Mutations in a minibinder against Hcp

The target is Hcp, the type VI secretion system tube protein from Micrococcales.

Target sequence: MAIQGFLKIPGIPGASVREGHEDEIEFHGIEFGMAAAQAPGGSGVGAARVGRVTLEPIRVVKHYDVSSPALKQVLYRGEHVREAVFAMTRTVDGDTADYLVVTLTDASVIGYDLRSAPEPDLLEESITFTYRAVTFVYDGTHEVELEGRRAR

Starting binder sequence: SPEDEELLRVLRDVMGPETFELFMKAFQRQIRLGNAEYAKFLAEIFIDQIDDEDEAERYSDMADRMIRRLIRAAQ

In silico complex, binder last:
Amino acid sequence: MAIQGFLKIPGIPGASVREGHEDEIEFHGIEFGMAAAQAPGGSGVGAARVGRVTLEPIRVVKHYDVSSPALKQVLYRGEHVREAVFAMTRTVDGDTADYLVVTLTDASVIGYDLRSAPEPDLLEESITFTYRAVTFVYDGTHEVELEGRRAR
Amino acid sequence: SPEDEELLRVLRDVMGPETFELFMKAFQRQIRLGNAEYAKFLAEIFIDQIDDEDEAERYSDMADRMIRRLIRAAQ
Repeated sequence: MAIQGFLKIPGIPGASVREGHEDEIEFHGIEFGMAAAQAPGGSGVGAARVGRVTLEPIRVVKHYDVSSPALKQVLYRGEHVREAVFAMTRTVDGDTADYLVVTLTDASVIGYDLRSAPEPDLLEESITFTYRAVTFVYDGTHEVELEGRRAR
Repeated sequence: SPEDEELLRVLRDVMGPETFELFMKAFQRQIRLGNAEYAKFLAEIFIDQIDDEDEAERYSDMADRMIRRLIRAAQ
């Protein structure tokens, strides 16, 4: 099942014409994980070595579009992405709104994969981001921020 | 060098093997391009995830030295 998402990176326009997300990058897949660095069945054992939660990269799946050359340049030239905003939308009773907004701070592109879709007219790409901090805002009100030294 | 090997082991432990492969490819590309500041920025993302501030600072200094050596060797 594909989601409808919009990625905003200042200076990297996408093809979206969606009201409220004009010129943003459309995506239909996102993967984010977070894992405790310690053993699954234990707490505090070996803490001197592994007392942290790891902030896993975010992977985005989208079709090739006007943004794709610029995103590849971020990878190749090593460009600092100060902010990247991923908005996941849902439609309730004909109203479409952002229900989860993920904001990356001090991000970098470290991975890019391109493949043909089964359909001849589509190319699909996957872009992997790392970041120093991430903020999740659910339904406009519930917020959590995680960053390296505070994400424990 | 033994110092560089220690730093890379620690980074691999912090980020995990799959992310480490992506990191190394991106990091080595920046070394080949001579982009020291961005190579440091990439490493700092993961060094900042180390709990102990003194260890993180030590590994940050080791990263500076490693990047200088690698860029010099690539020229």

However plausible they seem, the structures and binding effects described here are all computed predictions, not measurements.

With the starting binder as the baseline, what comes of Asp52Ala, in a loop where the aspartate grazes the target's Arg149? Predicted binding is essentially unchanged, and the baseline stays. The alanine makes no lasting contact, and the aspartate probably contributed little.

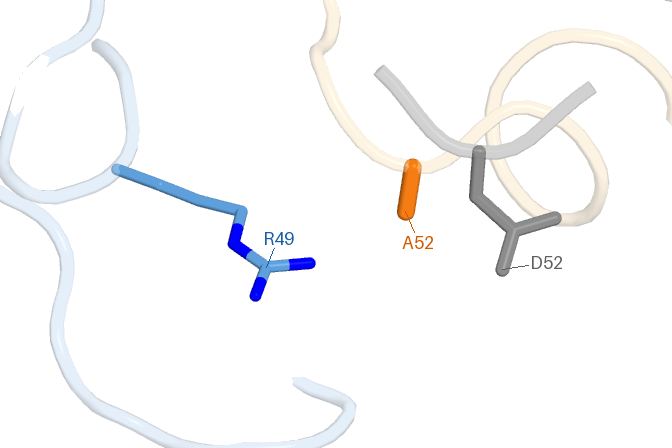
Asp52Ala near the target's Arg49, with the old side chain in gray, the new one in orange and the target in blue. Here and below, any dashes link polar atoms that lie close in one sampled model; the discussion ignores those that don't recur across predictions.

What if helix 2 takes Ala26Pro and Arg29Glu, where the alanine rests on the target's Ile110 and the arginine on its Tyr76? The modelled interface deteriorates, and both mutations are dropped. No reliable bound arrangement emerges. Proline may disrupt the helix, or glutamate may be a poor partner for the aromatic ring, but their effects cannot be separated.

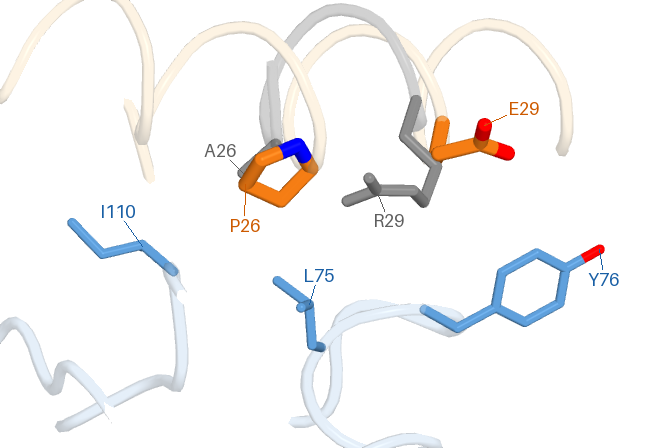
Ala26Pro and Arg29Glu with the target's Leu75, Tyr76 and Ile110.

In helix 3, the binder's Tyr38 lies against the target's Gly78 and Glu79, hydrogen bonding to the Glu79 backbone and to Ser108. How does Tyr38His fare? It leaves predicted binding about the same, so tyrosine stays. Histidine keeps the packing but trades those bonds for one to the target's Arg77 backbone. Gains elsewhere, including a bond from binder Arg29 to the target's Leu75 backbone, may offset the losses.

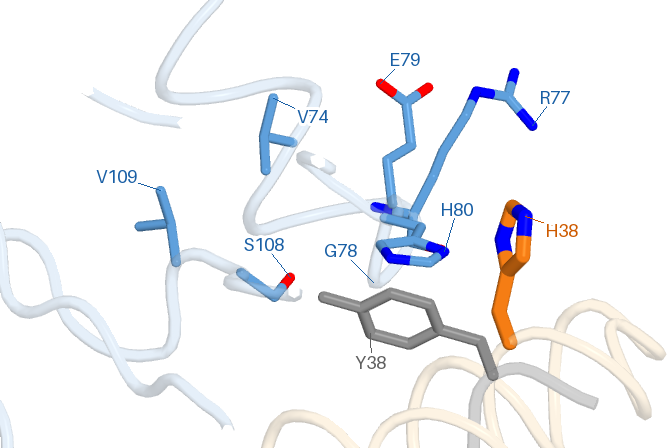
Tyr38His with target residues including Arg77, Gly78, Glu79 and Ser108.

Does Ala56Val matter, in helix 4, where the alanine only brushes the target's Arg149? Predicted binding holds level, and the baseline stands. Valine finds no steady partner, which suggests a peripheral position, although binder Ile45 now meets the target's Tyr131.

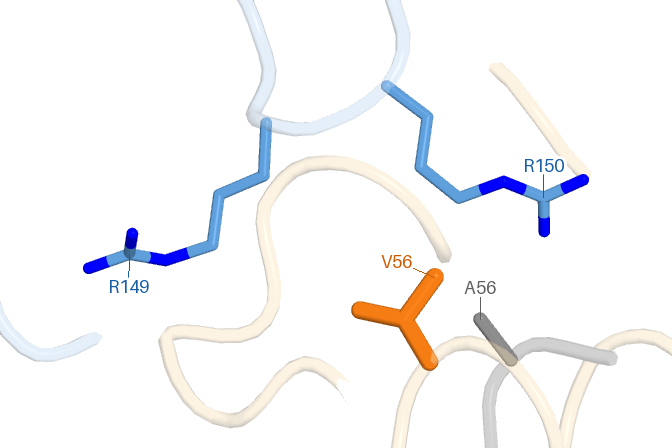
Ala56Val with the target's Arg149 and Arg150.

The binder's Gln30, in helix 2, hydrogen bonds to the target's Tyr76 backbone, while Gln49, in helix 3, skims the target's Val53, Thr54 and Leu55. What do Gln30Met and Gln49Arg do together? Predicted binding is improved, and this design becomes the baseline. Methionine exchanges the bond for packing against the target's Arg77 and Gly78, and arginine bonds to the backbones of its Leu55 and Tyr131. Binder Tyr38 loses its bond to target Glu79. Arginine's long reach and hydrogen bond donors plausibly suit exposed carbonyls, but either mutation could carry the gain.

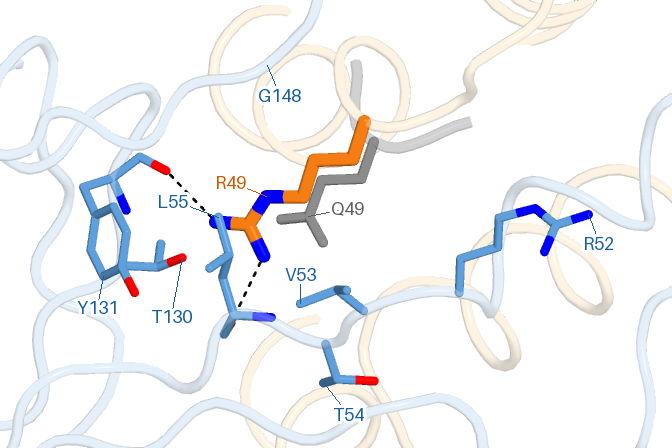
Gln49Arg with target residues including Thr54, Leu55 and Tyr131.

And Leu22Trp, in helix 2, where the leucine sits against the target's Ile110? The modelled interface deteriorates sharply, so leucine remains. Tryptophan still meets Ile110 and also reaches the target's Gly111, so the contacts alone do not explain the drop. Its large, rigid ring may be hard to accommodate here.

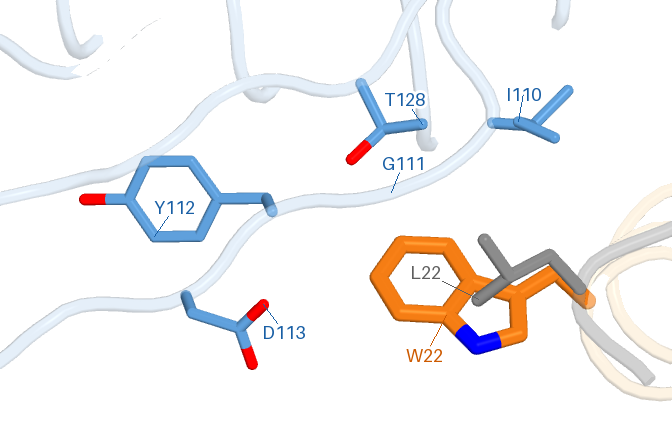
Leu22Trp with target residues including Ile110, Gly111 and Thr128.

The binder's Phe46, in helix 3, leans on the target's Thr130, and Glu55, in helix 4, just reaches the target's Ala47. What follows from Phe46Gln with Glu55Leu? Predicted binding is reduced, and neither is kept. Glutamine has no stable contact, while leucine settles against the target's Arg49 and Val50. Binder Phe23 now touches target Ile110 and Thr130, but binder Phe41 leaves target Ala107. Losing the aromatic packing at position 46 may outweigh the gains, though the leucine could share the blame.

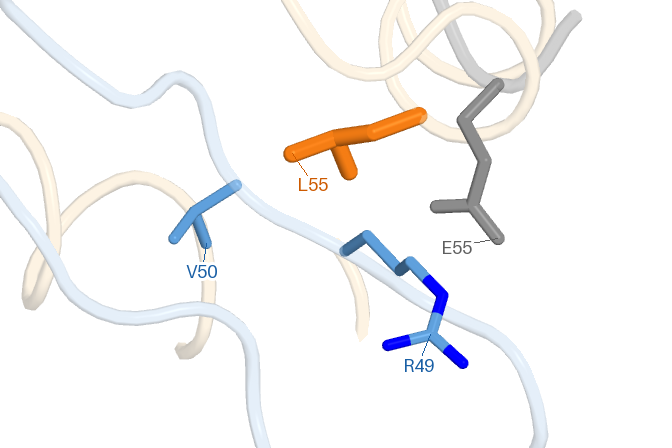
Glu55Leu with the target's Arg49 and Val50, the old binder laid onto the new pose.

Where does Leu33Ala lead, given that this helix 2 leucine lightly touches the target's Tyr76? There is no appreciable change in predicted binding, and the baseline is retained. Alanine makes no steady contact, while binder Arg29 gains a bond to the target's Leu75 backbone. So faint a touch seems dispensable in this design.

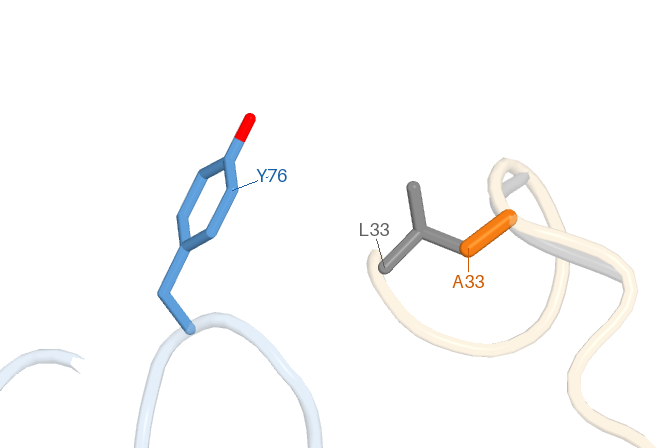
Leu33Ala with the target's Tyr76.

The binder's Met15, in helix 1, grazes the target's Thr54, and Ser60, in helix 4, has no regular partner. What about Met15Ala with Ser60Arg? Predicted binding is about unchanged, and the pair is set aside. Alanine holds no contact, and arginine comes near the target's similarly charged Arg150. Neither position appears to matter much, unless their effects cancel.

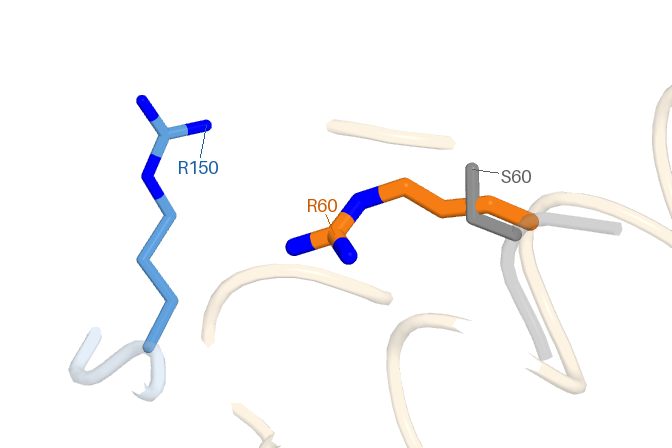
Ser60Arg with the target's Arg150.

The binder's Phe41, in helix 3, covers the target's His80, Asp106 and Ala107, while its loop residue Asp51 brushes the target's Arg49, Arg52 and Arg149. How do Phe41Leu and Asp51Thr turn out? Predicted binding is greatly reduced, and both are discarded. Leucine retains only His80. Threonine hydrogen bonds to the backbones of the target's Ala48 and Arg49 and rests on its Val50. The cost could come from losing the broad aromatic face, the negative charge among arginines, or both.

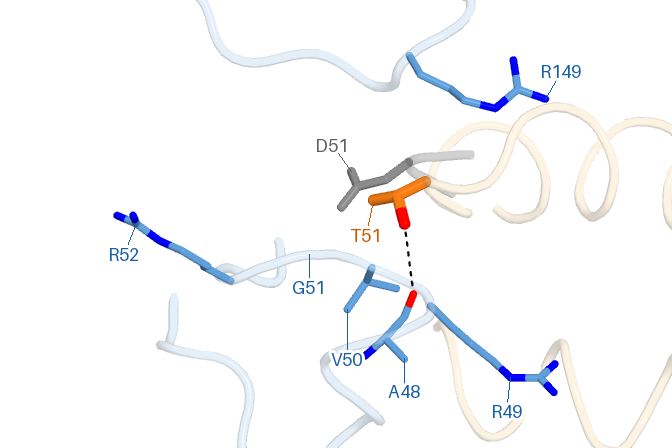
Asp51Thr with target residues including Ala48, Arg49 and Val50.

The binder's Arg49 bonds to the target's Leu55 and Tyr131 backbones, and its Asp51 sits loosely among target arginines. What is the effect of Arg49Tyr with Asp51Glu? The modelled interface deteriorates badly, and the baseline stays. Tyrosine lies against the target's Thr54, Leu55 and Gly148, keeping the bond to Leu55 but not to Tyr131. Glutamate only skims target residues Arg49 to Gly51. Binder Ile45 also loses target Tyr131, and binder Phe41 loses target Ala107. Tyrosine probably cannot bridge the strands as arginine does, although glutamate may contribute to the decline.

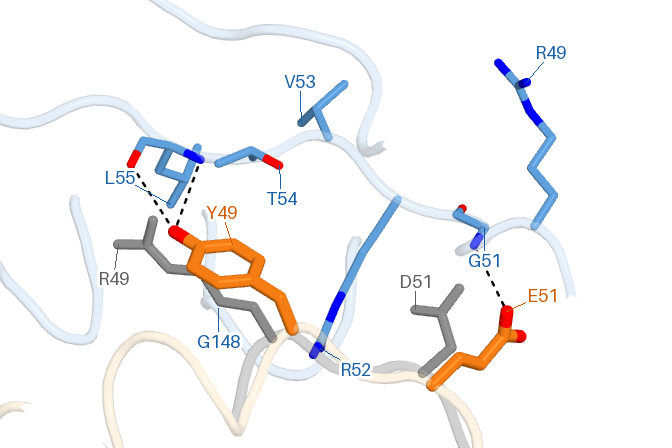
Arg49Tyr and Asp51Glu with target residues including Thr54, Leu55 and Gly148.

In the current baseline, binder Tyr38 rests on the target's Gly78 and Glu79 and bonds only to Ser108. What does Tyr38His do in this setting? The modelled interface improves, and histidine joins the baseline. It preserves the packing and the Ser108 bond while adding a bond to the target's Gly78 backbone. A compact ring with two nitrogens seems well placed to serve both partners. The same mutation was neutral before Met30 and Arg49 entered the binder, so its value appears to depend on context.

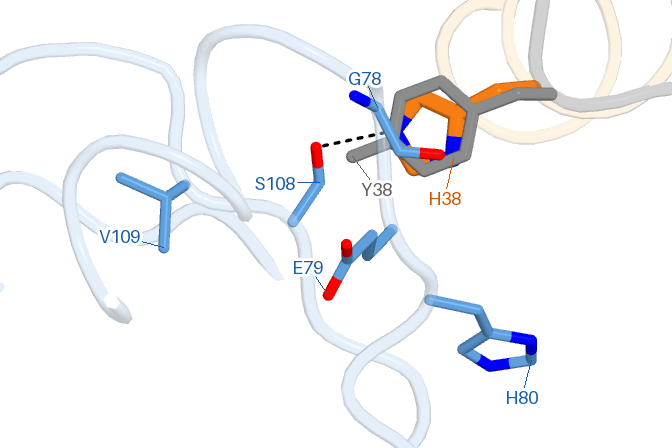
Tyr38His with target residues including Gly78, Glu79 and Ser108.

How does Asp13Leu play out in helix 1, where the aspartate hardly reaches the target's Ser43? Predicted binding is reduced, so aspartate stays. Leucine merely grazes the target's Val50. Elsewhere, binder His38 loses its bond to target Ser108 and gains one to the target's Arg77 backbone. That exchange may matter, but the local contacts offer no clear explanation.

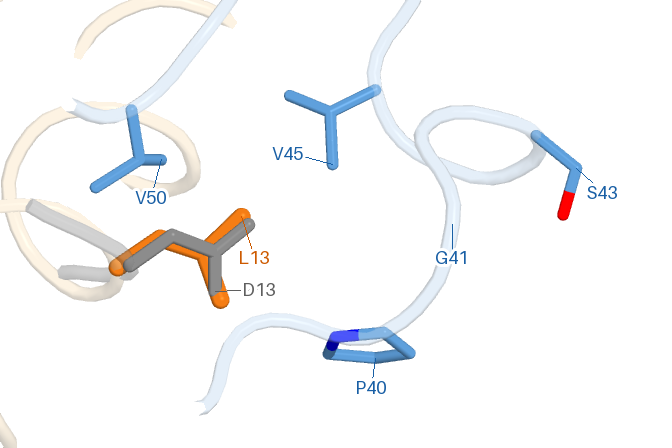
Asp13Leu with target residues including Ser43 and Val50.

What happens with His38Thr, where the histidine lies on the target's Gly78 and Glu79 and bonds to Gly78 and Ser108? A large reduction in predicted binding follows, and histidine is kept. Threonine retains only the Gly78 packing, and binder Asn35 loses its bond to the target's Arg77 backbone. This short, branched side chain probably cannot span the gap between the target's loop and strand.

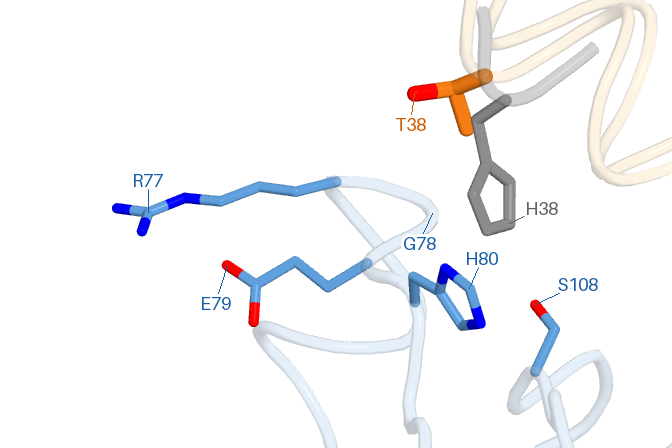
His38Thr with target residues including Gly78, Glu79 and Ser108.

The binder's Arg9, in helix 1, has no steady contact, and Glu55, in helix 4, now brushes the target's Val45. What do Arg9Tyr and Glu55Phe bring? The modelled interface deteriorates severely, and neither is carried forward. Neither ring finds a lasting partner, and the binder shifts, its Asp48 forming a salt bridge with the target's Arg132. Replacing surface charges with aromatic rings may unsettle the binder, but the contacts leave the cause open.

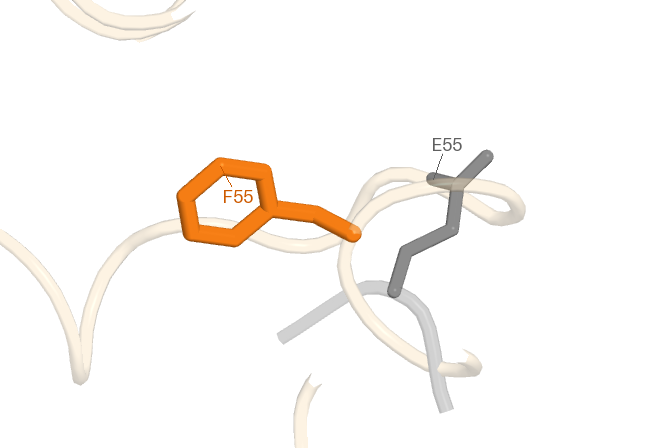
Glu55Phe, with the old binder laid onto the new pose and no target residue near enough to draw.

And His38Gln, at the histidine that links the target's Gly78 and Glu79 to Ser108? Predicted binding is reduced, and the baseline holds. Glutamine touches Gly78 but makes neither hydrogen bond, and binder Met30 loses the target's Arg77. Polarity alone seems insufficient, since only the ring side chains, tyrosine and histidine, reach Glu79 or Ser108.

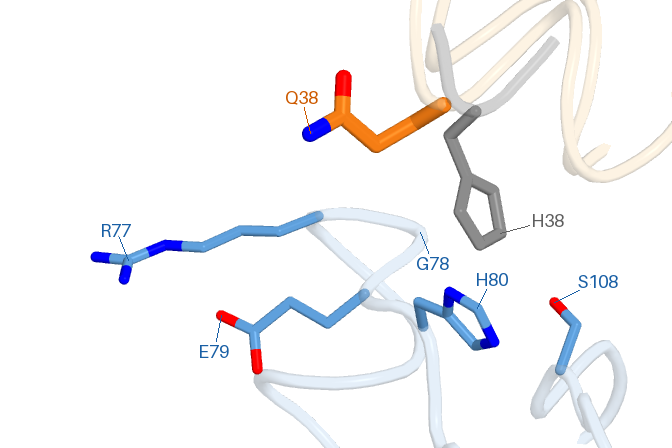
His38Gln with target residues including Arg77, Gly78 and Ser108.

What comes of Ala26Asn, in helix 2, where the alanine now only skims the target's Ile110? Predicted binding is improved, and the mutation is kept. Asparagine rests against Ile110 and hydrogen bonds to its backbone. Along the same helix, Arg29 gains a bond to the target's Leu75 backbone and Leu33 meets the target's Tyr76, though Leu22 leaves the target's Thr128. A small amide probably satisfies an exposed strand backbone without the helix distortion expected of proline.

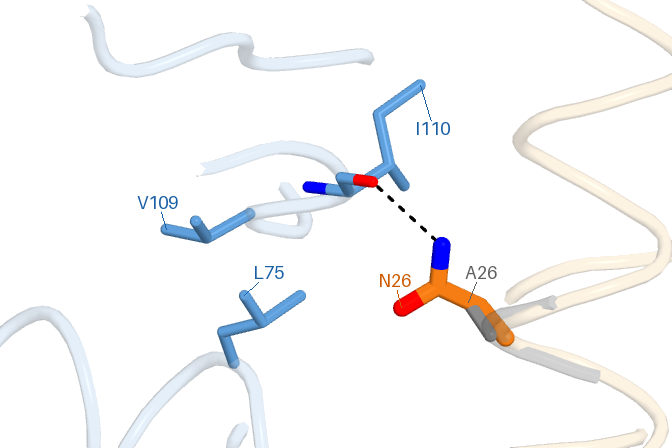
Ala26Asn with the target's Leu75, Val109 and Ile110.

This design is the best overall, carrying Ala26Asn, Gln30Met, Tyr38His and Gln49Arg. Its interface is modelled with confidence, and its predicted binding is greatly improved over the start.

Final binder sequence: SPEDEELLRVLRDVMGPETFELFMKNFQRMIRLGNAEHAKFLAEIFIDRIDDEDEAERYSDMADRMIRRLIRAAQ

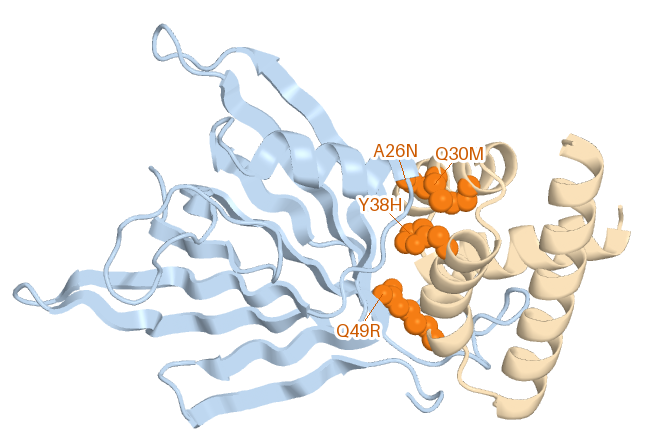
The whole final complex, with the target in pale blue, the binder in pale orange and side chains that differ from the start as orange spheres.

So what does this target want from a binder? The predictions favor side chains on helices 2 and 3 that combine close packing with hydrogen bonds to the target's backbone: asparagine at 26 for Ile110, histidine at 38 for Gly78 and nearby Ser108, and arginine at 49 for Leu55 and Tyr131. That arginine's gain is seen only together with methionine at 30, which lies on the target's Arg77 and Gly78. Around these, the predictions favor keeping hydrophobic residues, with binder Leu22 on target Ile110, Phe41 across the target's His80 and Ala107, and Ile45 and Phe46 on the target's Thr130. In the final model, the binder's acidic Glu44 and Asp48 also pair with target Arg150, and its Asp51 with target Arg52 and Arg149.

The predictions disfavor tryptophan at binder position 22, threonine or glutamine at 38, and leucine at 13. On the weaker evidence of paired mutations, they also argue against proline at 26, glutamate at 29, tyrosine at 49, hydrophobic replacements at 9 and 55, and giving up Phe41, Phe46 or Asp51.